Mutational analysis of an antibody Fv modelled against EARP-interacting protein homolog

The starting design was an antibody Fv set against EARP-interacting protein homolog from Euteleostomi, possibly a single domain of that protein. All structures and effects described here were computed, and none rests on a binding measurement. Numbering is sequential along each chain.

Target: MEDDAPVIYGLEFQARALTAQTAETDAIRFLVGTQSLKFDNQIHIIDFDDENNIINKNVLLHQAGEIWHIGASPADKAVLTTCYNKTSDSRVVSCAAVWRMPSDWETGSHESPDDTAHNPQILELLCHLDNSAHGNAACVLWEPMGDGKRVISLADNHALLWDLQESSTQAT

Starting design: VH: EVQLQQSGPELVKPGASVKMSCKASGYTLTLYIIHWNKQSHGKSLEWIGYINPLLDEAGYNHKFKGKATLTVDKSSSTAYMDVRTLTSEDSAVYYCGRSYNDAIAYWGQGTTLTVSS VL: DVLMTQTPLSLPVSLGDQASISCRSSQTLQYRDGEYLLEWYLQKPGQSPKLLIYKLSNRASGVPDRFSGSGSGTDFTLKISRVEAEDLGVYYCFQNLHEPPTFGGGTKLEIK

Backbone model:
């Protein structure tokens, strides 16, 4: 039977960052990061409703730069990491940060008719994973099955172990 | 409705500094980048730099490094540009603008700066 | 810095005519996957610039479909299929790929 035909989700912008949001237990949820825009990139939250074979989406702005890697906290479904490129002083700099999704991202906002076709929501920056002394950030992985307090990042030829403080607002 | 309200005209003497403002309303300041542009009378525009209000980070056109400083006050939803060591070459209209898809989709009304002895 | 050269400097037209404005960059504006970081702005007399086109060919919100952008490599064109009085002013192209971003010198669209 061909009832398993692919469900297609199209993006306006190219994306190469993808992860599952495993801390979400009530939905089949994926996070996709775009990289077609120099600053105003997006995180797409994709929920698959497999009973009705449909995709529901929401969009968060990631205006820090091009997203090359995205990771989801195993302990907090509102917390994610990105590795992203930004342009600074005629150079591209690869950075990493921890973010919190806003609590009302699913309900959307009262979008004005004179705004864009998007319904953008606010990401909160929790902390930087400062890789400036070690090279360009490539990826960030969360401790598997962990409590959301430890991540490891790669920066060029270095692996950096980070302990996140309470609420993920400080990393050492 | 998105609005960028800029501060009023400035008449200043050479060697002084000026700080002009850009108050954002109709959206949350931290969602988008703020750009600043200069337009000398009868001329094209020059891009000065940007500020990312979420990260409190700025980037500058090399021609304006050391000349312009971009800051933001999140609590008042206001971006600022400080222009130092003024000369007659700094006389221009200065625009702030809010990004959308990397483009400058919303523009303030401009602040006219006149540097005259 | 990337030089953006616009032609013509002045473009007199009759209302209802098609208008075509050229912009040439000193370096390619091609970004990832065939996308171009080229924008068009209109500045009417006494007003701030307004965004018309971004990423080569995408019309900004509220921009009529008589405006279209095209091009590749280093050569870009803005077309207005039927000029209306509200379209008069100075048109600027803008590259946002190479640091620093740079504007063209402008093309004045005027009657006659």

In the starting model, CDR-H3 lay along the target loop from Leu37 to Asp40, with VH Ile33 and Tyr50 against target Phe39. CDR-H1 and CDR-H2 covered target Leu61, Gln63, Ala64, Trp99 and Ile122, while VL reached target Gln14, Lys38 and Glu66. Each step was compared with the template, the best design up to that point.

Step 1. VH Ile33Tyr + Ser99His was predicted to bind far more weakly. Ile33 had packed against target Phe39 and Ser99 had hydrogen-bonded to target Asp40, but the mutant could not be placed reliably. Either larger side chain may have crowded this loop.

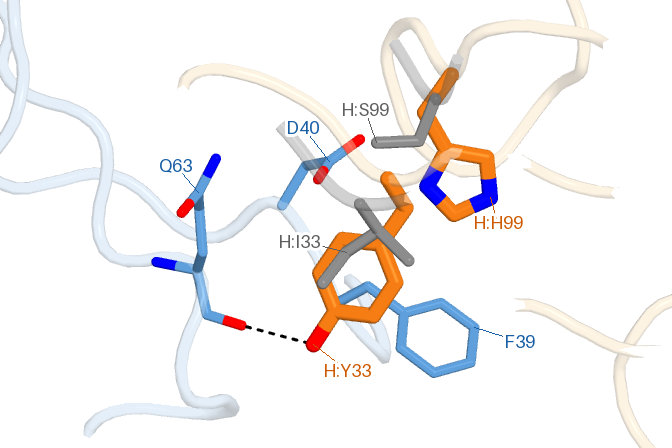
VH Ile33Tyr + Ser99His beside target Phe39, Asp40 and Gln63, with old side chains gray, new ones orange and target residues blue. Dashes in these pictures mark polar contacts in a single prediction; the text follows the consensus of the predictions, so the two can differ.

Step 2. VH Tyr100Trp was predicted to strengthen binding and became the template. The CDR-H3 tyrosine had only grazed target Asp40, whereas tryptophan packed against target Pro113. Its larger ring probably reached surface that tyrosine left uncovered.

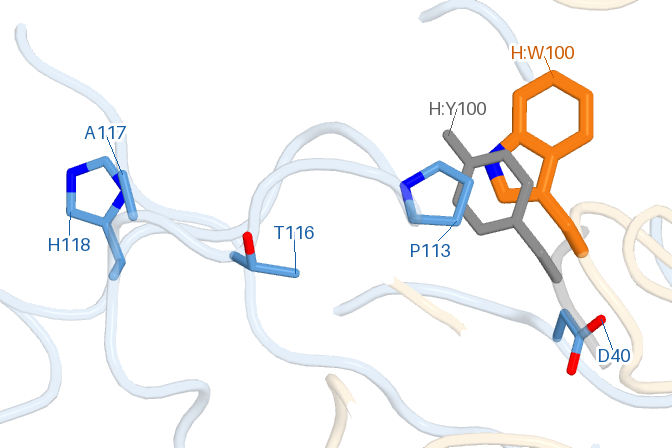
VH Tyr100Trp with target Asp40, Pro113, Ala117 and His118.

Step 3. With VH Asp102Tyr, predicted affinity was much lower, and no dependable pose emerged. Although close to the like charge of target Asp40, the aspartate had hydrogen-bonded to the backbone of target Lys38, Phe39 and Asp40. A compact carboxylate can accept several such bonds at once, which a bulky phenol presumably could not reproduce.

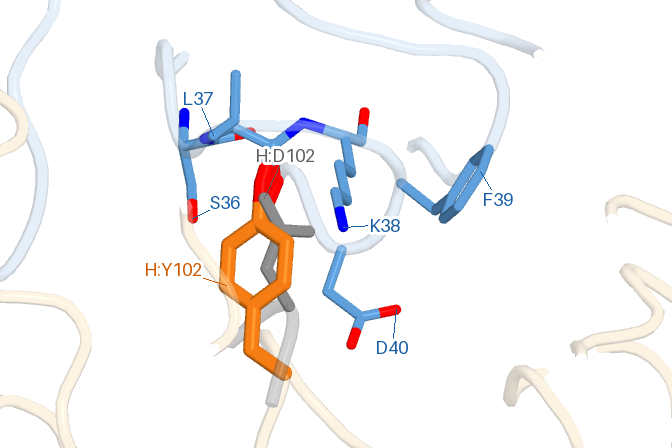
VH Asp102Tyr with the target segment from Ser36 to Asp40.

Step 4. VH Thr30Asn + Leu54Gln was predicted to bind more tightly, and both mutations were carried forward. Asn30 lost the backbone hydrogen bond that threonine had made to target Gln63. In CDR-H2, Gln54 kept leucine's packing on target Gln63 and Trp99, added Ile122, and hydrogen-bonded to the backbone of target Leu61, Gln63 and Leu123. The pose shifted, and VH Tyr32 engaged target Asn119, Pro120 and Ile122. An amide satisfying exposed backbone is a plausible explanation, but neither mutation was tested alone.

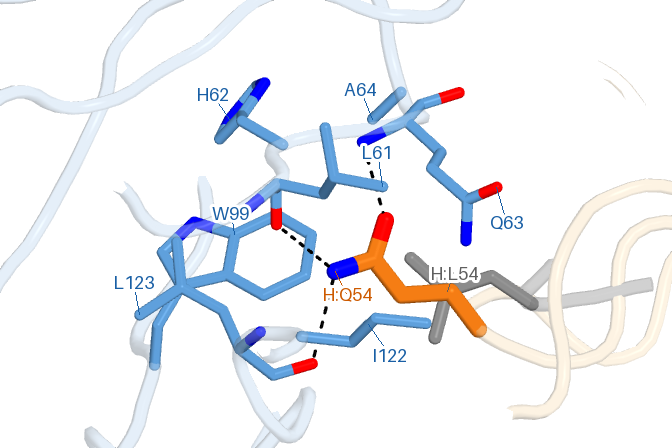
VH Leu54Gln among target Leu61, Gln63, Trp99, Ile122 and Leu123.

Step 5. VH Thr28Tyr + Ile33Asn was predicted to weaken binding greatly. Tyr28 reached target Pro120, where threonine had made no lasting contact. Asn33, however, scarcely met target Phe39 and Gln63, against which isoleucine had packed, and VH Tyr32 lost its contacts gained in step 4. Loss of hydrophobic packing may have mattered, although the two mutations were not separated.

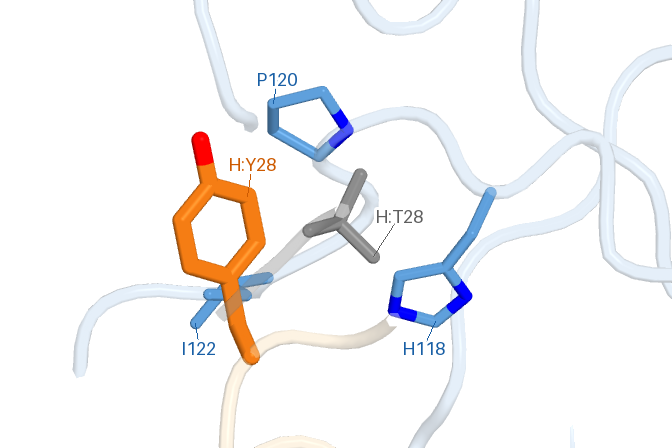
VH Thr28Tyr near target His118, Pro120 and Ile122, with the old binder superimposed on the new pose.

Step 6. VL Glu99Asp left predicted affinity about the same. The shorter CDR-L3 acid traded packing on target Asp89 for packing and a hydrogen bond with target Ser90, suggesting that this loop accepted either length. The template was retained.

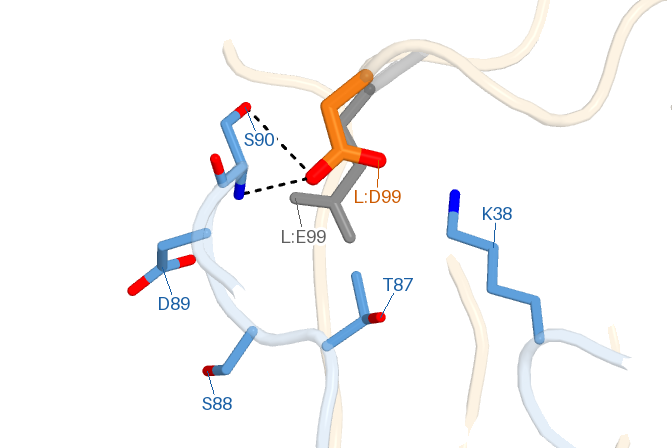
VL Glu99Asp with target Lys38, Asp89 and Ser90.

Step 7. VH Thr28Val + Asn101Gly was predicted to bind far worse. Neither residue at position 28 held a contact. Asn101 had packed on target Phe13 and made a backbone hydrogen bond to target Asp40, whereas glycine only brushed Phe39 and Asp40. The pose moved, and VH Tyr32 lost the same contacts as in step 5. Glycine may have loosened CDR-H3, but a contribution from valine could not be excluded.

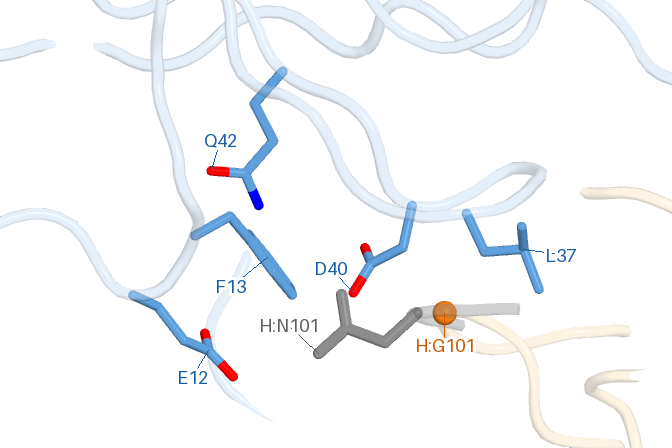
VH Asn101Gly with target Phe13, Leu37 and Asp40.

Step 8. VH Tyr27Leu was predicted to bind about as well as the template and was not kept. The CDR-H1 tyrosine had made only glancing contact with target Asp115, and leucine made no persistent contact, so little appeared to be at stake.

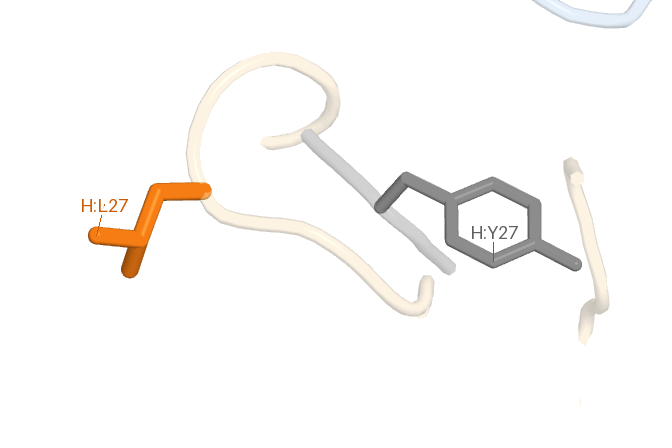
VH Tyr27Leu, with the old binder superimposed on the new pose and no target residue near enough to draw.

Step 9. For VL Tyr31Asp, predicted affinity was lower. The CDR-L1 tyrosine had packed on target Ser36 and Glu66 and hydrogen-bonded to the latter, while aspartate held no contact. VL Asp33 now lay close to target Glu66, and VH Tyr32 lost its contacts with target Asn119, Pro120 and Ile122. An extra negative charge in this acidic neighbourhood was probably unfavourable.

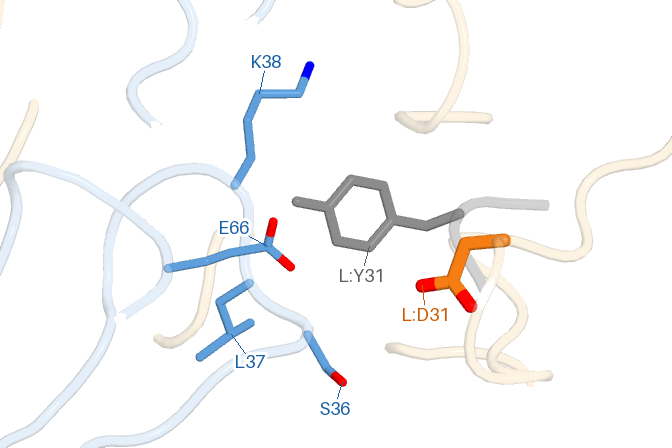
VL Tyr31Asp with target Ser36, Lys38 and Glu66.

Step 10. VH Leu55Ile was predicted to bind better and was adopted as the template. Leucine had packed on target Ala64, and isoleucine touched Trp99 as well. VH Glu57 and VL Leu37 also gained packing on target Lys86 and Lys38, respectively. The β-branched shape apparently suited this hydrophobic patch better at the same size.

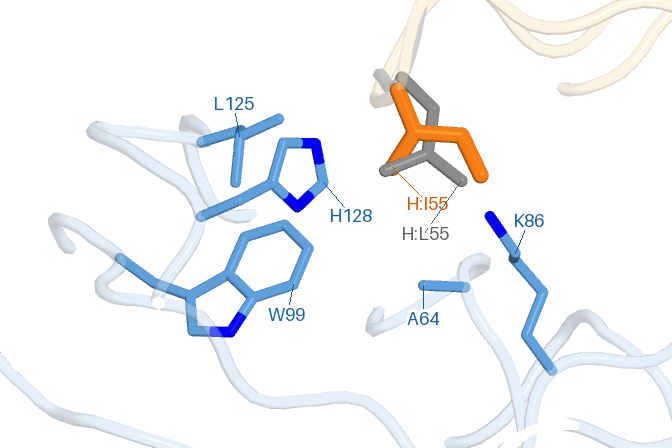
VH Leu55Ile with target Ala64, Lys86, Trp99 and Leu125.

Step 11. VH Tyr27Leu + VL Leu97Glu made no clear difference to predicted binding, and the template stood. Leu27 gave up marginal contacts with target Asp115 and Asn119. In CDR-L3, Glu97 formed a backbone hydrogen bond to target Lys38, which leucine had only skimmed.

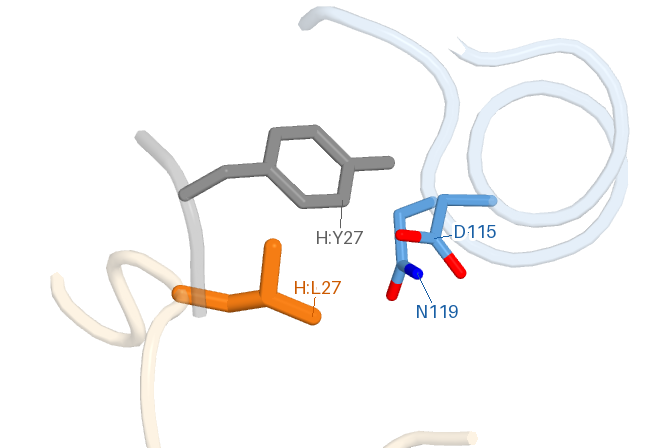
VH Tyr27Leu with target Asp115 and Asn119.

Step 12. VL Leu97Glu alone was also predicted to leave binding essentially unchanged and was set aside. The backbone hydrogen bond to target Lys38 recurred, but the new carboxylate formed no salt bridge, perhaps explaining why the charge brought no advantage.

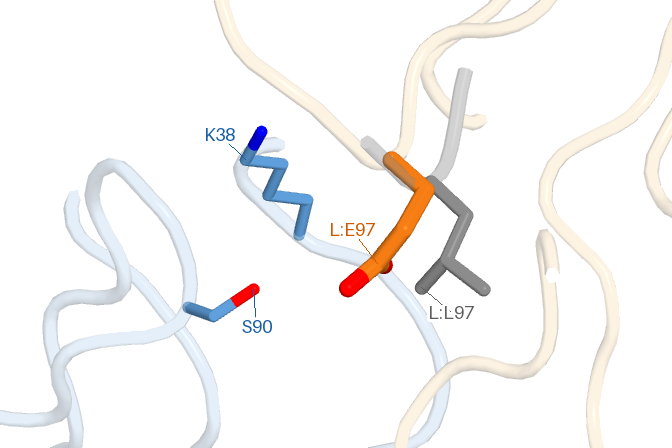
VL Leu97Glu with target Lys38 and Ser90.

Step 13. Predicted affinity held level with VL His98Gln, which was not retained. Neither side chain engaged the target consistently. VH Trp100 lost a hydrogen bond to the backbone of target Ala117, without evident cost.

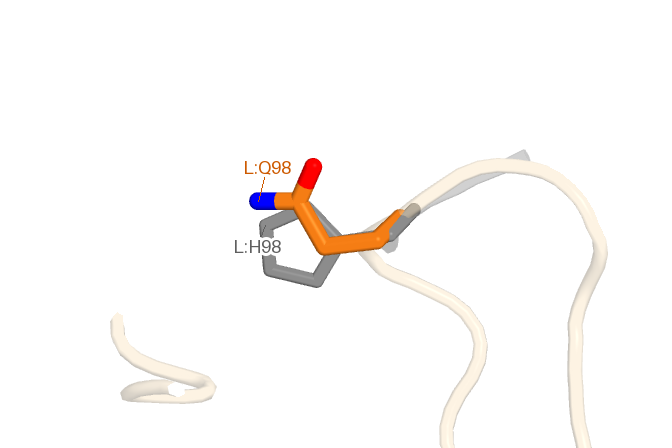
VL His98Gln, with no target residue near enough to draw.

Step 14. VL Tyr31Asn was predicted to bind much like the template, which stayed in place. Asparagine barely reached target Ser36, giving up tyrosine's packing on Ser36 and Lys38 and its hydrogen bond to Glu66. Those contacts thus seemed dispensable, pointing to charge as the likelier problem in step 9, although the templates differed.

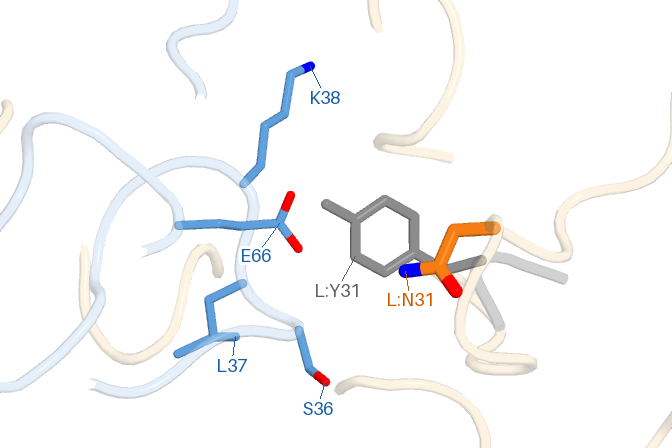
VL Tyr31Asn with target Ser36, Lys38 and Glu66.

The best design overall came from step 10 and carried VH Thr30Asn + Leu54Gln + Leu55Ile + Tyr100Trp. It was predicted to bind far more tightly than the starting design, with a confidently modelled interface in which VH Trp100 lay against target His118 and hydrogen-bonded to the backbone of Ala117.

Final design: VH: EVQLQQSGPELVKPGASVKMSCKASGYTLNLYIIHWNKQSHGKSLEWIGYINPQIDEAGYNHKFKGKATLTVDKSSSTAYMDVRTLTSEDSAVYYCGRSWNDAIAYWGQGTTLTVSS VL: DVLMTQTPLSLPVSLGDQASISCRSSQTLQYRDGEYLLEWYLQKPGQSPKLLIYKLSNRASGVPDRFSGSGSGTDFTLKISRVEAEDLGVYYCFQNLHEPPTFGGGTKLEIK

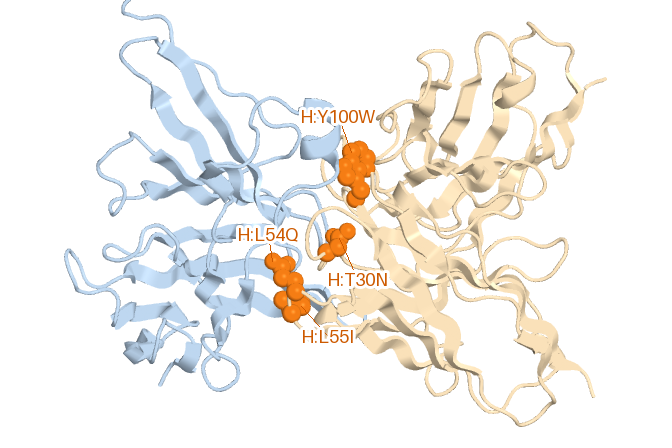
The final complex, with the target pale blue, the binder pale orange and side chains differing from the start as orange spheres.

The predictions favoured a binder anchored on the target loop from Leu37 to Asp40, with a compact hydrogen-bond acceptor, aspartate, at VH 102. They also supported keeping hydrophobic Ile33, small Ser99 and polar Asn101 in VH, although these were changed only in paired mutations. Around target Gln63 and Trp99, they favoured a branched hydrophobe at VH 55 and glutamine at VH 54, the latter in company with Asn30. Near target His118 they favoured a large aromatic at VH 100. VH 27 and VL 97 to 99 tolerated the substitutions tried. The changes to avoid, by these predictions, were added bulk against the anchoring loop, mutation pairs that stripped its packing, and an acid at VL 31 near target Glu66.